# Side-chain replacements in a minibinder against a C_GCAxxG_C_C family protein

The target was a C_GCAxxG_C_C family protein from a Clostridiales bacterium.

Target sequence: MENYRKQKAIELFKQGYNCTQAILLAYCDLVDLDEKIAFKISTGFGGGIAKLGKTCGAINAAVMLISLRYAGTEKTDLDSKNKVIEMTRNFIVEFSRNHKGINCAELLTEETDKRYTMHSEKCVNIIDEVCELLKL

Starting binder sequence: NPEALLVRRMADGAVDDLEFVRRNGDPEAAAVAREEALLDLEWLLERAQREGDEESIAIVREHMARIN

Predicted structure:
Amino acid sequence: MENYRKQKAIELFKQGYNCTQAILLAYCDLVDLDEKIAFKISTGFGGGIAKLGKTCGAINAAVMLISLRYAGTEKTDLDSKNKVIEMTRNFIVEFSRNHKGINCAELLTEETDKRYTMHSEKCVNIIDEVCELLKL
Amino acid sequence: NPEALLVRRMADGAVDDLEFVRRNGDPEAAAVAREEALLDLEWLLERAQREGDEESIAIVREHMARIN
Repeated sequence: MENYRKQKAIELFKQGYNCTQAILLAYCDLVDLDEKIAFKISTGFGGGIAKLGKTCGAINAAVMLISLRYAGTEKTDLDSKNKVIEMTRNFIVEFSRNHKGINCAELLTEETDKRYTMHSEKCVNIIDEVCELLKL
Repeated sequence: NPEALLVRRMADGAVDDLEFVRRNGDPEAAAVAREEALLDLEWLLERAQREGDEESIAIVREHMARIN
């Protein structure tokens, strides 16, 4: 079954949205997140947080979506908090089976010395994988 | 030089992001991506100059020359 939200995220990314923006915008209506808020809150996460190569923006978007979908709004609701944490752990563990780490720098760097080529194209594959792993 | 490694990765990313949008996006998206790449490289250059990091300065200038 084709994932139309994944396709929207990839198209937005191709138009120059950062990977966090692309995923949040593609999923925001599913989690009742205002589109303008989705754009604004995601702006600083691109390129592994301000383009510093830290935690992948696609992974950060997925964690935000899991939280928005399943978290409660009260600090005493330990059941929903634990569910979100477990889902996030499972998502990260599954993603990590095929990757050296979760940092943008680790995900986009070739093992060889070919640094210049196709880093952003690798991020299309990361967005694809994140959206396929994301079960909301 | 660990600072130069970070600078090279960020400069590589700036140019690669621009080239990706040029290949895949519309002309307006590409124009915006170009301005973003220049701002990223200018930030790196100013930081490298302030720190006297000649290796990083050379890296950034090389990358700036590739943007048109």

All structures and changes in binding described here were computed, not measured.

## Trial 1: Asp12Trp + Ala29Gln

The binder's Asp12 grazed target Arg115, and its Ala29 rested against target Gln15. With both replaced, binding was likely to be poorer. No reliable bound arrangement emerged. Both new side chains were larger, but crowding remained only a conjecture.

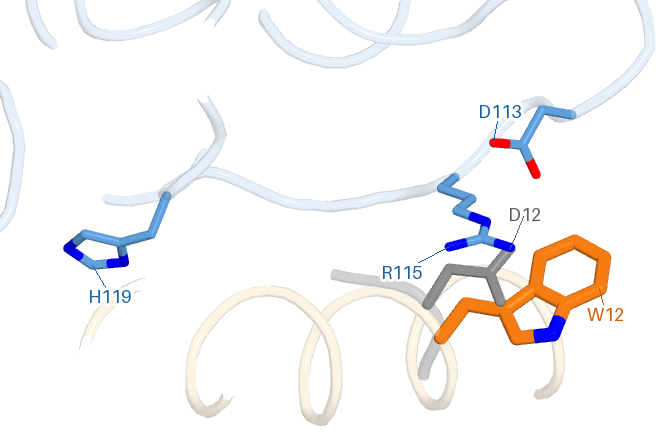
Asp12Trp near target Asp113, Arg115 and His119, with the old side chain in gray, the new one in orange and target residues in blue. Only one of the repeated predictions is pictured each time, with dashes for its possible hydrogen bonds; the text follows the consensus of the predictions, so the two can differ.

## Trial 2: Val21Ser + Ala29Gly

The binder's Val21 lay at the edge of target Lys14 and Gly16, while Ala29 met target Gln15. According to the prediction, the replacements made the binder worse at holding the target. Its placement became uncertain. Both removed nonpolar surface, and glycine may also have loosened the second helix.

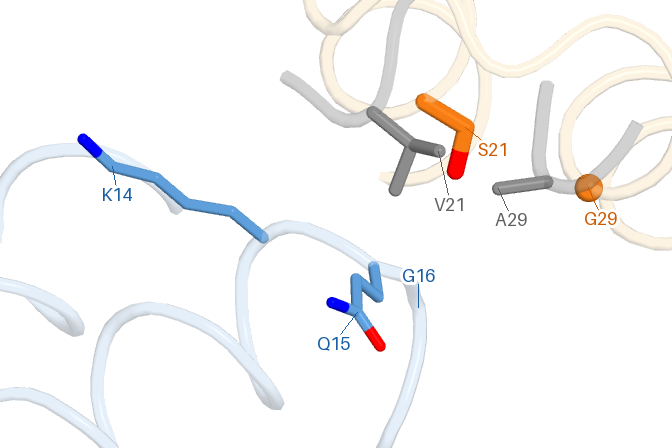
Val21Ser + Ala29Gly beside target Lys14, Gln15 and Gly16.

## Trial 3: Val21Asp + Ala29Thr

The same two binder residues, bordering target Lys14 to Gly16, were changed to aspartate and threonine. What followed for predicted binding was severe impairment. Again the complex could not be modelled with confidence. Neither residue favors a helix, which may have contributed.

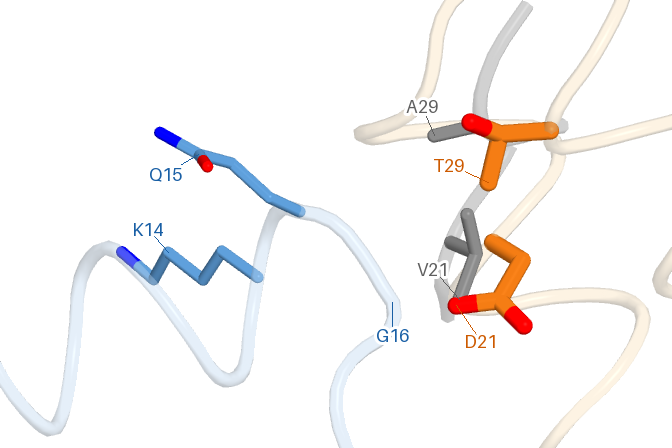
Val21Asp + Ala29Thr beside target Lys14, Gln15 and Gly16.

## Trial 4: Phe20Ile + Asp40Gln

The binder's Phe20 lay against target Phe13, Lys14, Ser120, Glu121 and Val124, and its Asp40 formed a salt bridge with target Lys51. The variant was a far weaker predicted hit than the parent sequence, the best design so far. It had no dependable docking position. A large ring and a charge pair had gone together, so this trial could not divide the blame.

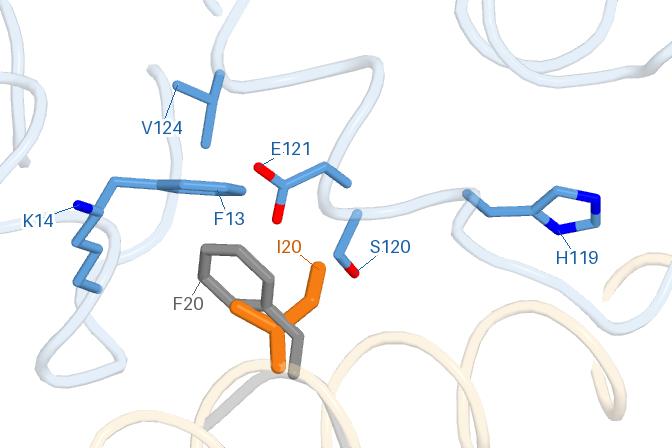
Phe20Ile, with the variant laid onto the earlier design's pose, among target Phe13, Lys14, Ser120, Glu121 and Val124.

## Trial 5: Asp16Ser + Asp26Arg

The binder's Asp16 skimmed target Thr117 to Ser120, and Asp26, in the loop, made a backbone hydrogen bond to target Gln15. With these replacements, binding was likely to be comparable, and the parent sequence was kept. Ser16 stayed peripheral, Arg26 preserved the bond, and binder Arg9 reached target Tyr116. A bond made through the backbone can survive even a charge reversal.

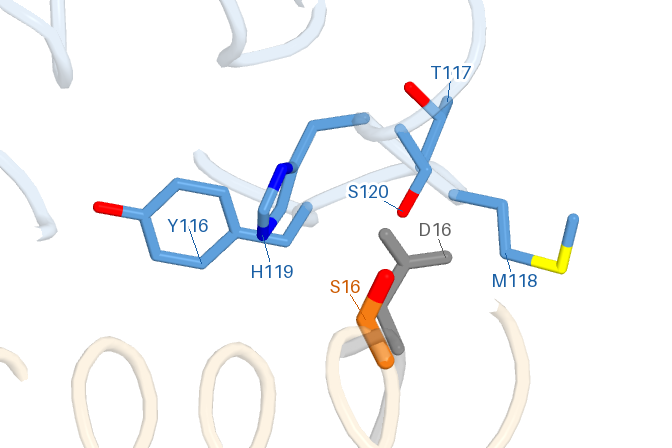
Asp16Ser alongside target Tyr116 to Ser120.

## Trial 6: Pro2Glu + Asp26Ser

The binder's Pro2 had no lasting contact with the target, while Asp26 bonded to target Gln15. According to the prediction, the pair left the binder no better or worse at holding the target, and it was not adopted. Glu2 stayed clear of the interface and Ser26 kept the backbone bond, again suggesting that this side chain mattered little.

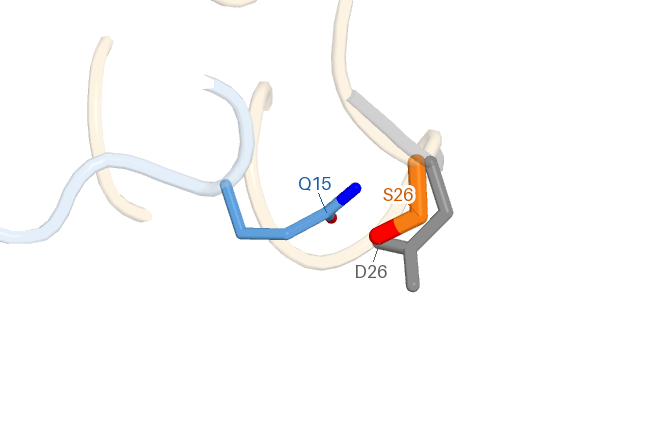
Asp26Ser next to target Gln15.

## Trial 7: Met10Gln + Asp17Lys

The binder's Met10 packed against target Leu52, and its Asp17 hydrogen-bonded to target Ser120. What followed the replacements was an enhancement of predicted binding, and the variant became the parent sequence.

Gln10 made no persistent contact, but Lys17 lay against target Gly16 and His119 and bonded to the Gly16 backbone. Binder Asp16 settled against target Thr117, while Asp40 lost its packing on target Lys51. Lysine's long chain and terminal amine suit reaching a backbone carbonyl, a plausible but unisolated source of the gain.

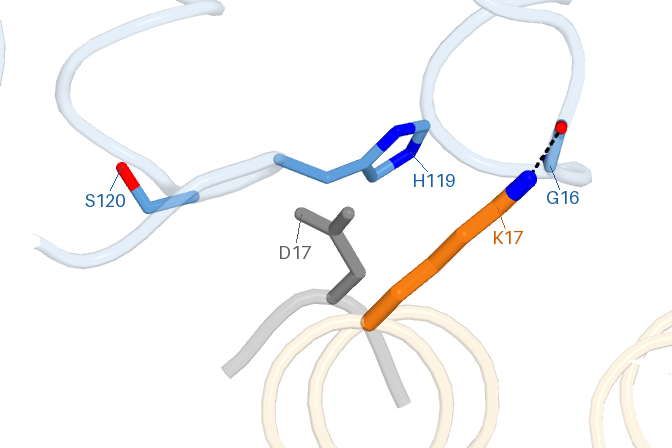
Asp17Lys among target Gly16, His119 and Ser120.

## Trial 8: Gly13Arg + Ala29Asp

The binder's Gly13 made no steady contact, and Ala29 still rested on target Gln15. The variant was a stronger predicted hit than the parent sequence and took its place.

Arg13 packed against target Leu108 and His119, Asp29 stayed on target Gln15, and the binder shifted. Its Asp16 left target Arg115 and Thr117 for Met118 and His119, bonding to the latter's backbone, while Lys17 lost its bond to target Gly16. Arginine may have filled vacant space and steadied the helix. Position 29 evidently did not require alanine.

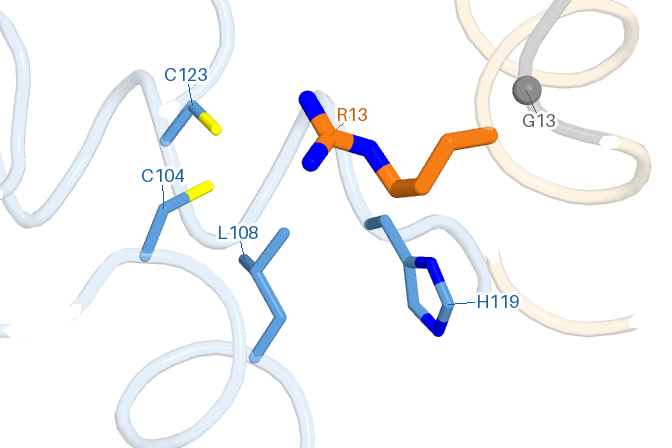
Gly13Arg near target Cys104, Leu108, His119 and Cys123.

## Trial 9: Arg13Thr + Glu19Tyr

The binder's Arg13 lay on target Leu108 and His119, and Glu19 brushed target Met118. With both replaced, binding was likely to be poorer. Thr13 hydrogen-bonded to His119 but no longer packed on Leu108, and Tyr19 remained marginal. Binder Arg23 gained a salt bridge to target Glu121, yet the added polar contacts apparently did not repay the loss of arginine's reach.

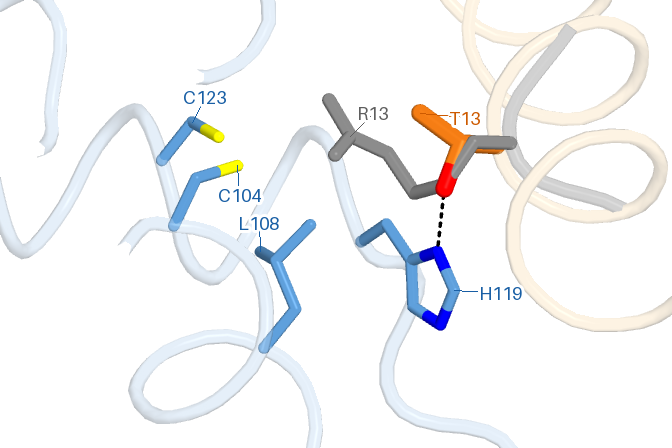
Arg13Thr near target Cys104, Leu108, His119 and Cys123.

## Trial 10: Gly25Ala + Asp40Asn

The binder's Gly25, in the loop, lightly touched target Lys14, and Asp40 paired with target Lys51. According to the prediction, the replacements made the binder far worse at holding the target. Ala25 only grazed target Lys14 and Gln15, and Asn40 lost the salt bridge. Asparagine is close to aspartate in size, which pointed to charge, as in trial 4, although alanine could also have strained the loop.

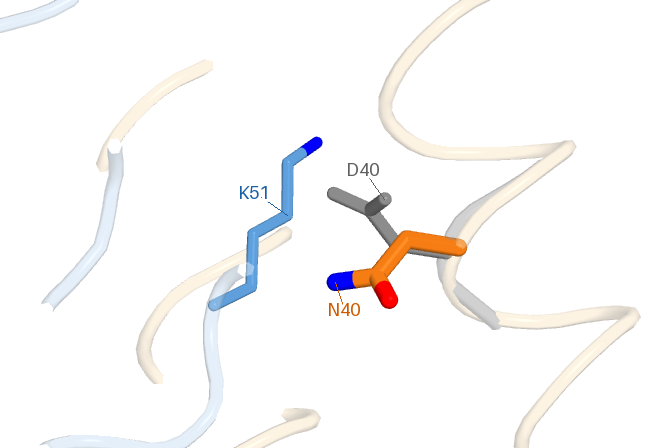
Asp40Asn opposite target Lys51.

## Trial 11: Arg9Tyr + Phe20Ile

The binder's Arg9 made glancing contact with target Ala105 and Thr109, while Phe20 covered target Phe13, Lys14, Met118, Ser120 and Val124. The predicted result of replacing both was enhanced binding, and this variant became the parent sequence.

Tyr9 spread across target Gly53, Cys104, Ala105, Leu108 and Thr109 and hydrogen-bonded to the Ala105 backbone. Ile20 retained target Phe13, Lys14 and Ser120. Binder Gln10 bonded to the backbone of target Lys51, and Arg13 traded target His119 for Gly47. A ring bearing a hydroxyl suits a largely nonpolar patch with accessible backbone, so tyrosine probably drove the gain. Isoleucine's acceptance here cast further suspicion on Asp40Gln in trial 4.

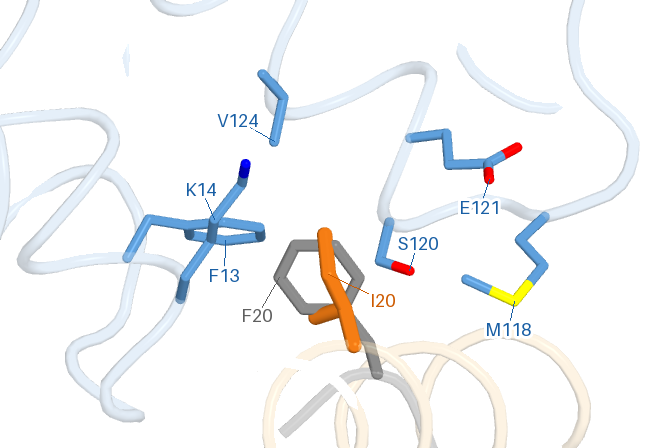
Phe20Ile among target Phe13, Lys14, Met118, Ser120, Glu121 and Val124.

## Trial 12: Asp12Tyr + Ile20Val

The binder's Asp12 just reached target His119, and Ile20 sat against target Phe13, Lys14 and Ser120. The variant was a weaker predicted hit than the parent sequence. Tyr12 found target Tyr116 and Met118, but Val20 fell short of Phe13, and binder Asp16 lost its bond to the target His119 backbone. Position 20 may have needed enough length to meet Phe13, as both phenylalanine and isoleucine had.

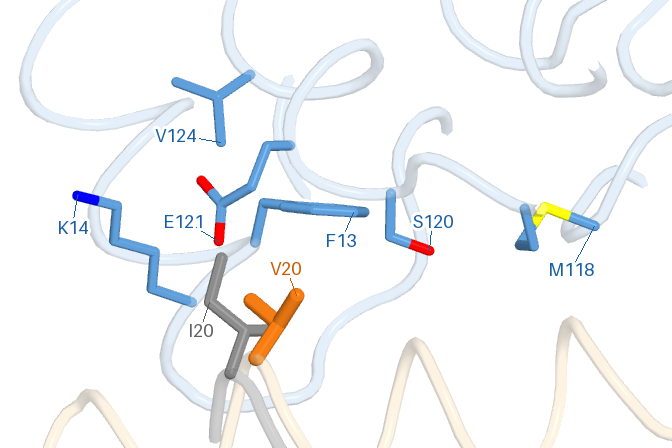
Ile20Val among target Phe13, Lys14, Met118, Ser120, Glu121 and Val124.

## Trial 13: Tyr9Leu + Glu36Asp

The binder's Tyr9 covered the patch around target Ala105, and Glu36 formed a salt bridge with target Lys51. With the two replaced, binding was likely to be poorer. Asp36 kept the bridge. Leu9 packed on target Ala105, Leu108, Thr109 and His119, but gave up Gly53, Cys104 and the backbone bond. Nonpolar bulk alone seemed an incomplete substitute for tyrosine.

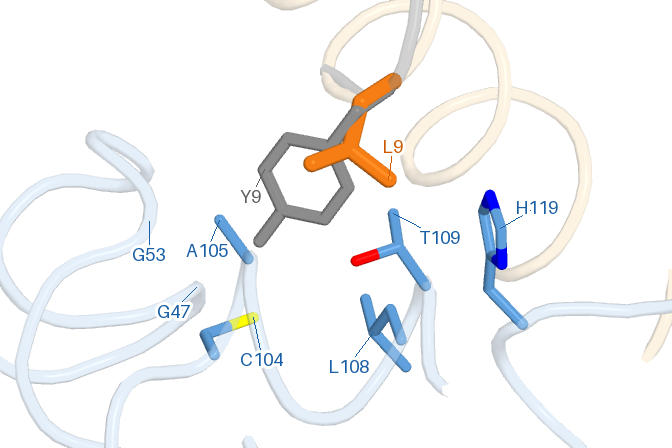
Tyr9Leu near target Gly53, Cys104, Ala105, Leu108, Thr109 and His119.

## Trial 14: Val21Leu + Asn24Asp

The binder's Val21 now packed against target Gln15, and Asn24 against target Lys14. According to the prediction, the replacements made the binder much worse at holding the target. No trustworthy bound structure was available to explain why. Smaller, charged and larger substitutes for Val21 had all accompanied losses, though always with a second replacement.

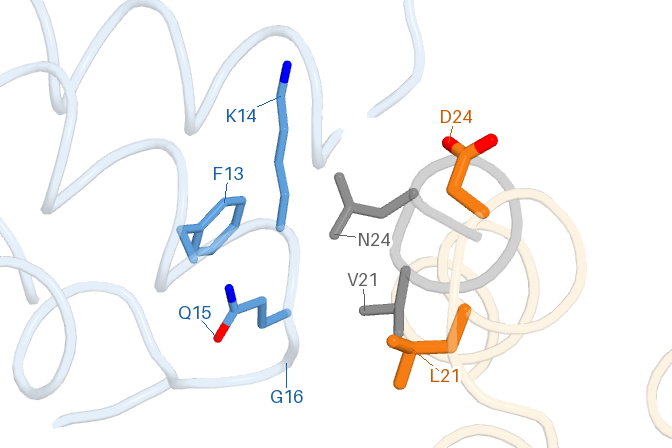
Val21Leu + Asn24Asp beside target Phe13 to Gly16.

## Trial 15: Arg23Ala + Glu36Arg

The binder's Arg23 lay on target Met118 and paired with target Glu121, while Glu36 paired with target Lys51. What followed their replacement was a large impairment of predicted binding. Ala23 lost contact, Arg36 scarcely met Lys51, and binder Tyr9 slipped off target Leu108 and Thr109. Removing both salt bridges and placing a positive charge near lysine probably combined to do the damage.

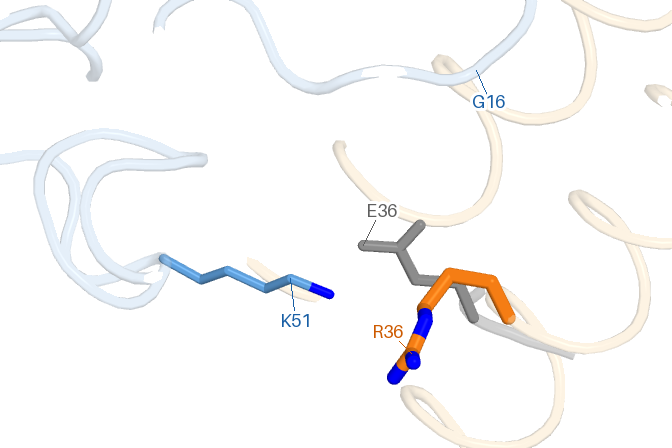
Glu36Arg near target Gly16 and Lys51.

## Trial 16: Arg13Gly + Lys17Gln

The binder's Arg13 packed on target Gly47 and Leu108. Its Lys17 lay against target Phe13 and Gly16 and bonded to the backbones of target Gly16 and Tyr17. The variant was a far weaker predicted hit than the parent sequence. Gly13 offered no contact, and Gln17 engaged only target Phe13, by packing and a backbone bond. Shortening these side chains, a helical turn apart, likely undermined the middle of the interface.

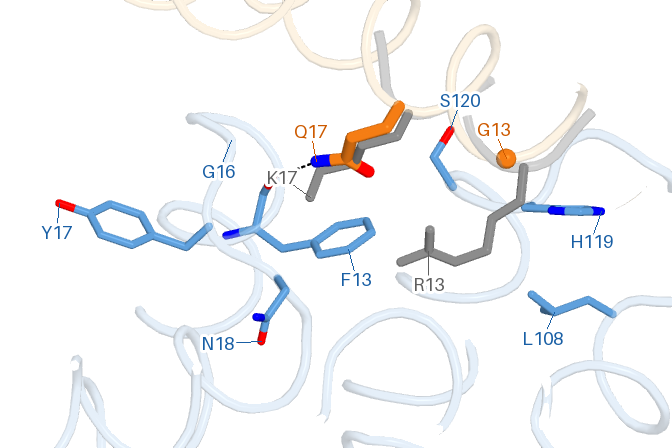
Lys17Gln + Arg13Gly near target Phe13, Gly16, Tyr17, Leu108 and His119.

## Trial 17: Asp16Glu + Lys17Tyr

The binder's Asp16 packed on target Met118 and His119 and bonded to His119 and Ser120, while Lys17 held the target's Gly16 and Tyr17 backbone. With both replaced, binding was likely to be much poorer. Yet Glu16 and Tyr17 largely reproduced those contacts, and Tyr17 added bonds to target Phe13 and Ser120. Binder Arg13 did leave target Leu108, but the contacts hardly explained so large a decline. Lysine's charge may have mattered.

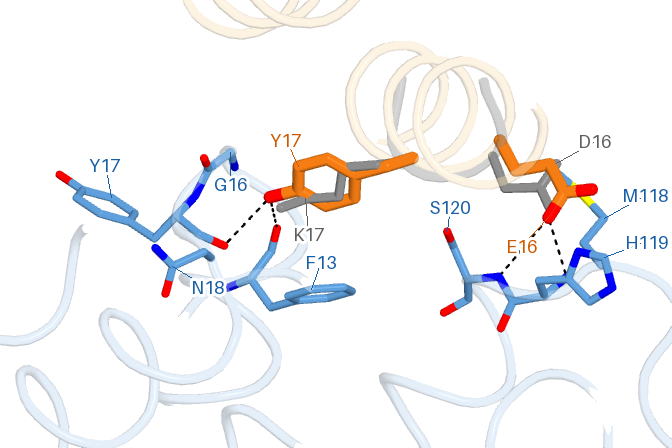
Lys17Tyr + Asp16Glu near target Phe13, Gly16, Tyr17, Met118, His119 and Ser120.

## Trial 18: Asp12Ala + Arg23Asn

The binder's Asp12 bordered target His119, and Arg23 engaged target Met118 and Glu121. According to the prediction, the pair made the binder worse at holding the target. Ala12 remained peripheral, while Asn23 lost both partners. As with alanine in trial 15, a short neutral residue apparently could not supply arginine's reach and charge.

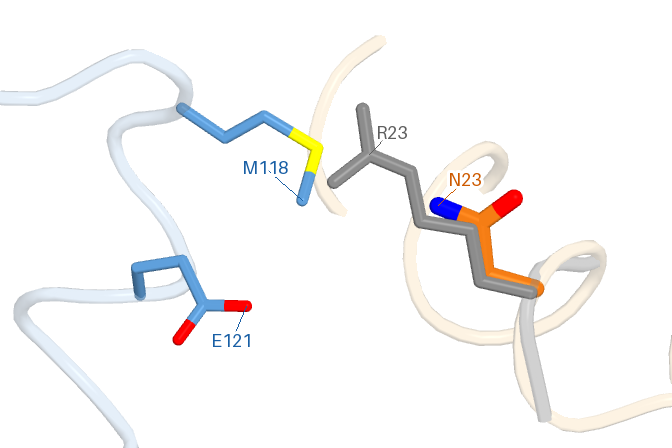
Arg23Asn opposite target Met118 and Glu121.

## Trial 19: Gln10Met + Lys17Leu

The binder's Gln10 bonded to the backbone of target Lys51, and Lys17 to that of target Gly16 and Tyr17. The predicted consequence of replacing them was severely impaired binding. Met10 packed on target Leu52 and Leu17 on target Phe13, but those hydrogen bonds vanished, and binder Arg13 left target Leu108. Nonpolar contact seemed poor compensation where the target presented polar backbone.

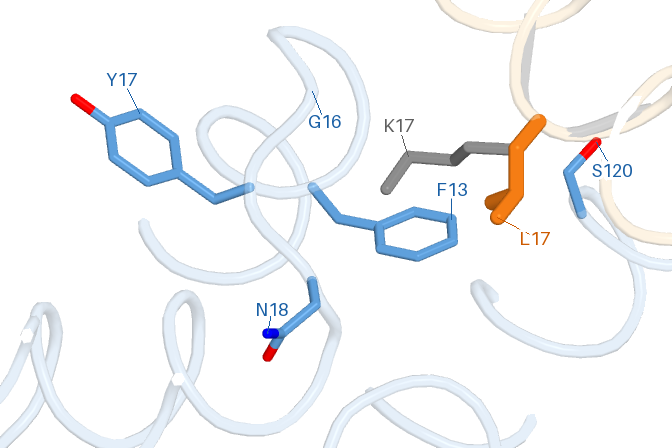
Lys17Leu near target Phe13, Gly16, Tyr17, Asn18 and Ser120.

## The final design

The best design came from trial 11 and carried Arg9Tyr + Met10Gln + Gly13Arg + Asp17Lys + Phe20Ile + Ala29Asp. Its predicted binding was far better than that of the starting binder, and its interface was modelled with confidence.

Final binder sequence: NPEALLVRYQADRAVDKLEIVRRNGDPEDAAVAREEALLDLEWLLERAQREGDEESIAIVREHMARIN

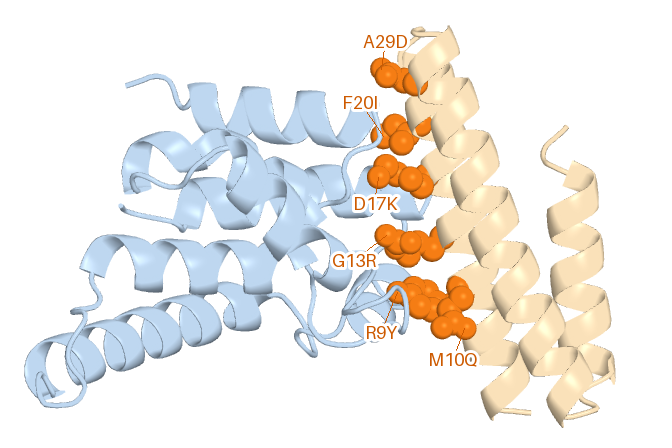
The whole final complex, with the target in pale blue, the binder in pale orange and side chains that differ from the start as orange spheres.

## What the target wants from a binder

Because replacements came in pairs, each positional preference was an inference. On the binder's first helix, the predictions favored tyrosine at 9 for the patch around target Ala105, a long arginine at 13 for target Leu108, and lysine at 17 for the backbone of target Gly16 and Tyr17. They also favored a nonpolar residue at 20 long enough to reach target Phe13, and arginine at 23 for target Glu121. Binder Gln10, Asp16 and Val21 supported these contacts. On the second helix, they favored acidic residues at 36 and 40 facing target Lys51, while binder positions 2 and 26 appeared permissive.

The changes to avoid were shortening binder residues 13 or 23, putting a neutral residue at 17, disturbing Val21, and removing the negative charges near target Lys51. New contacts alone did not ensure better predicted binding, especially when they came at the cost of a salt bridge or a hydrogen bond to the target's backbone.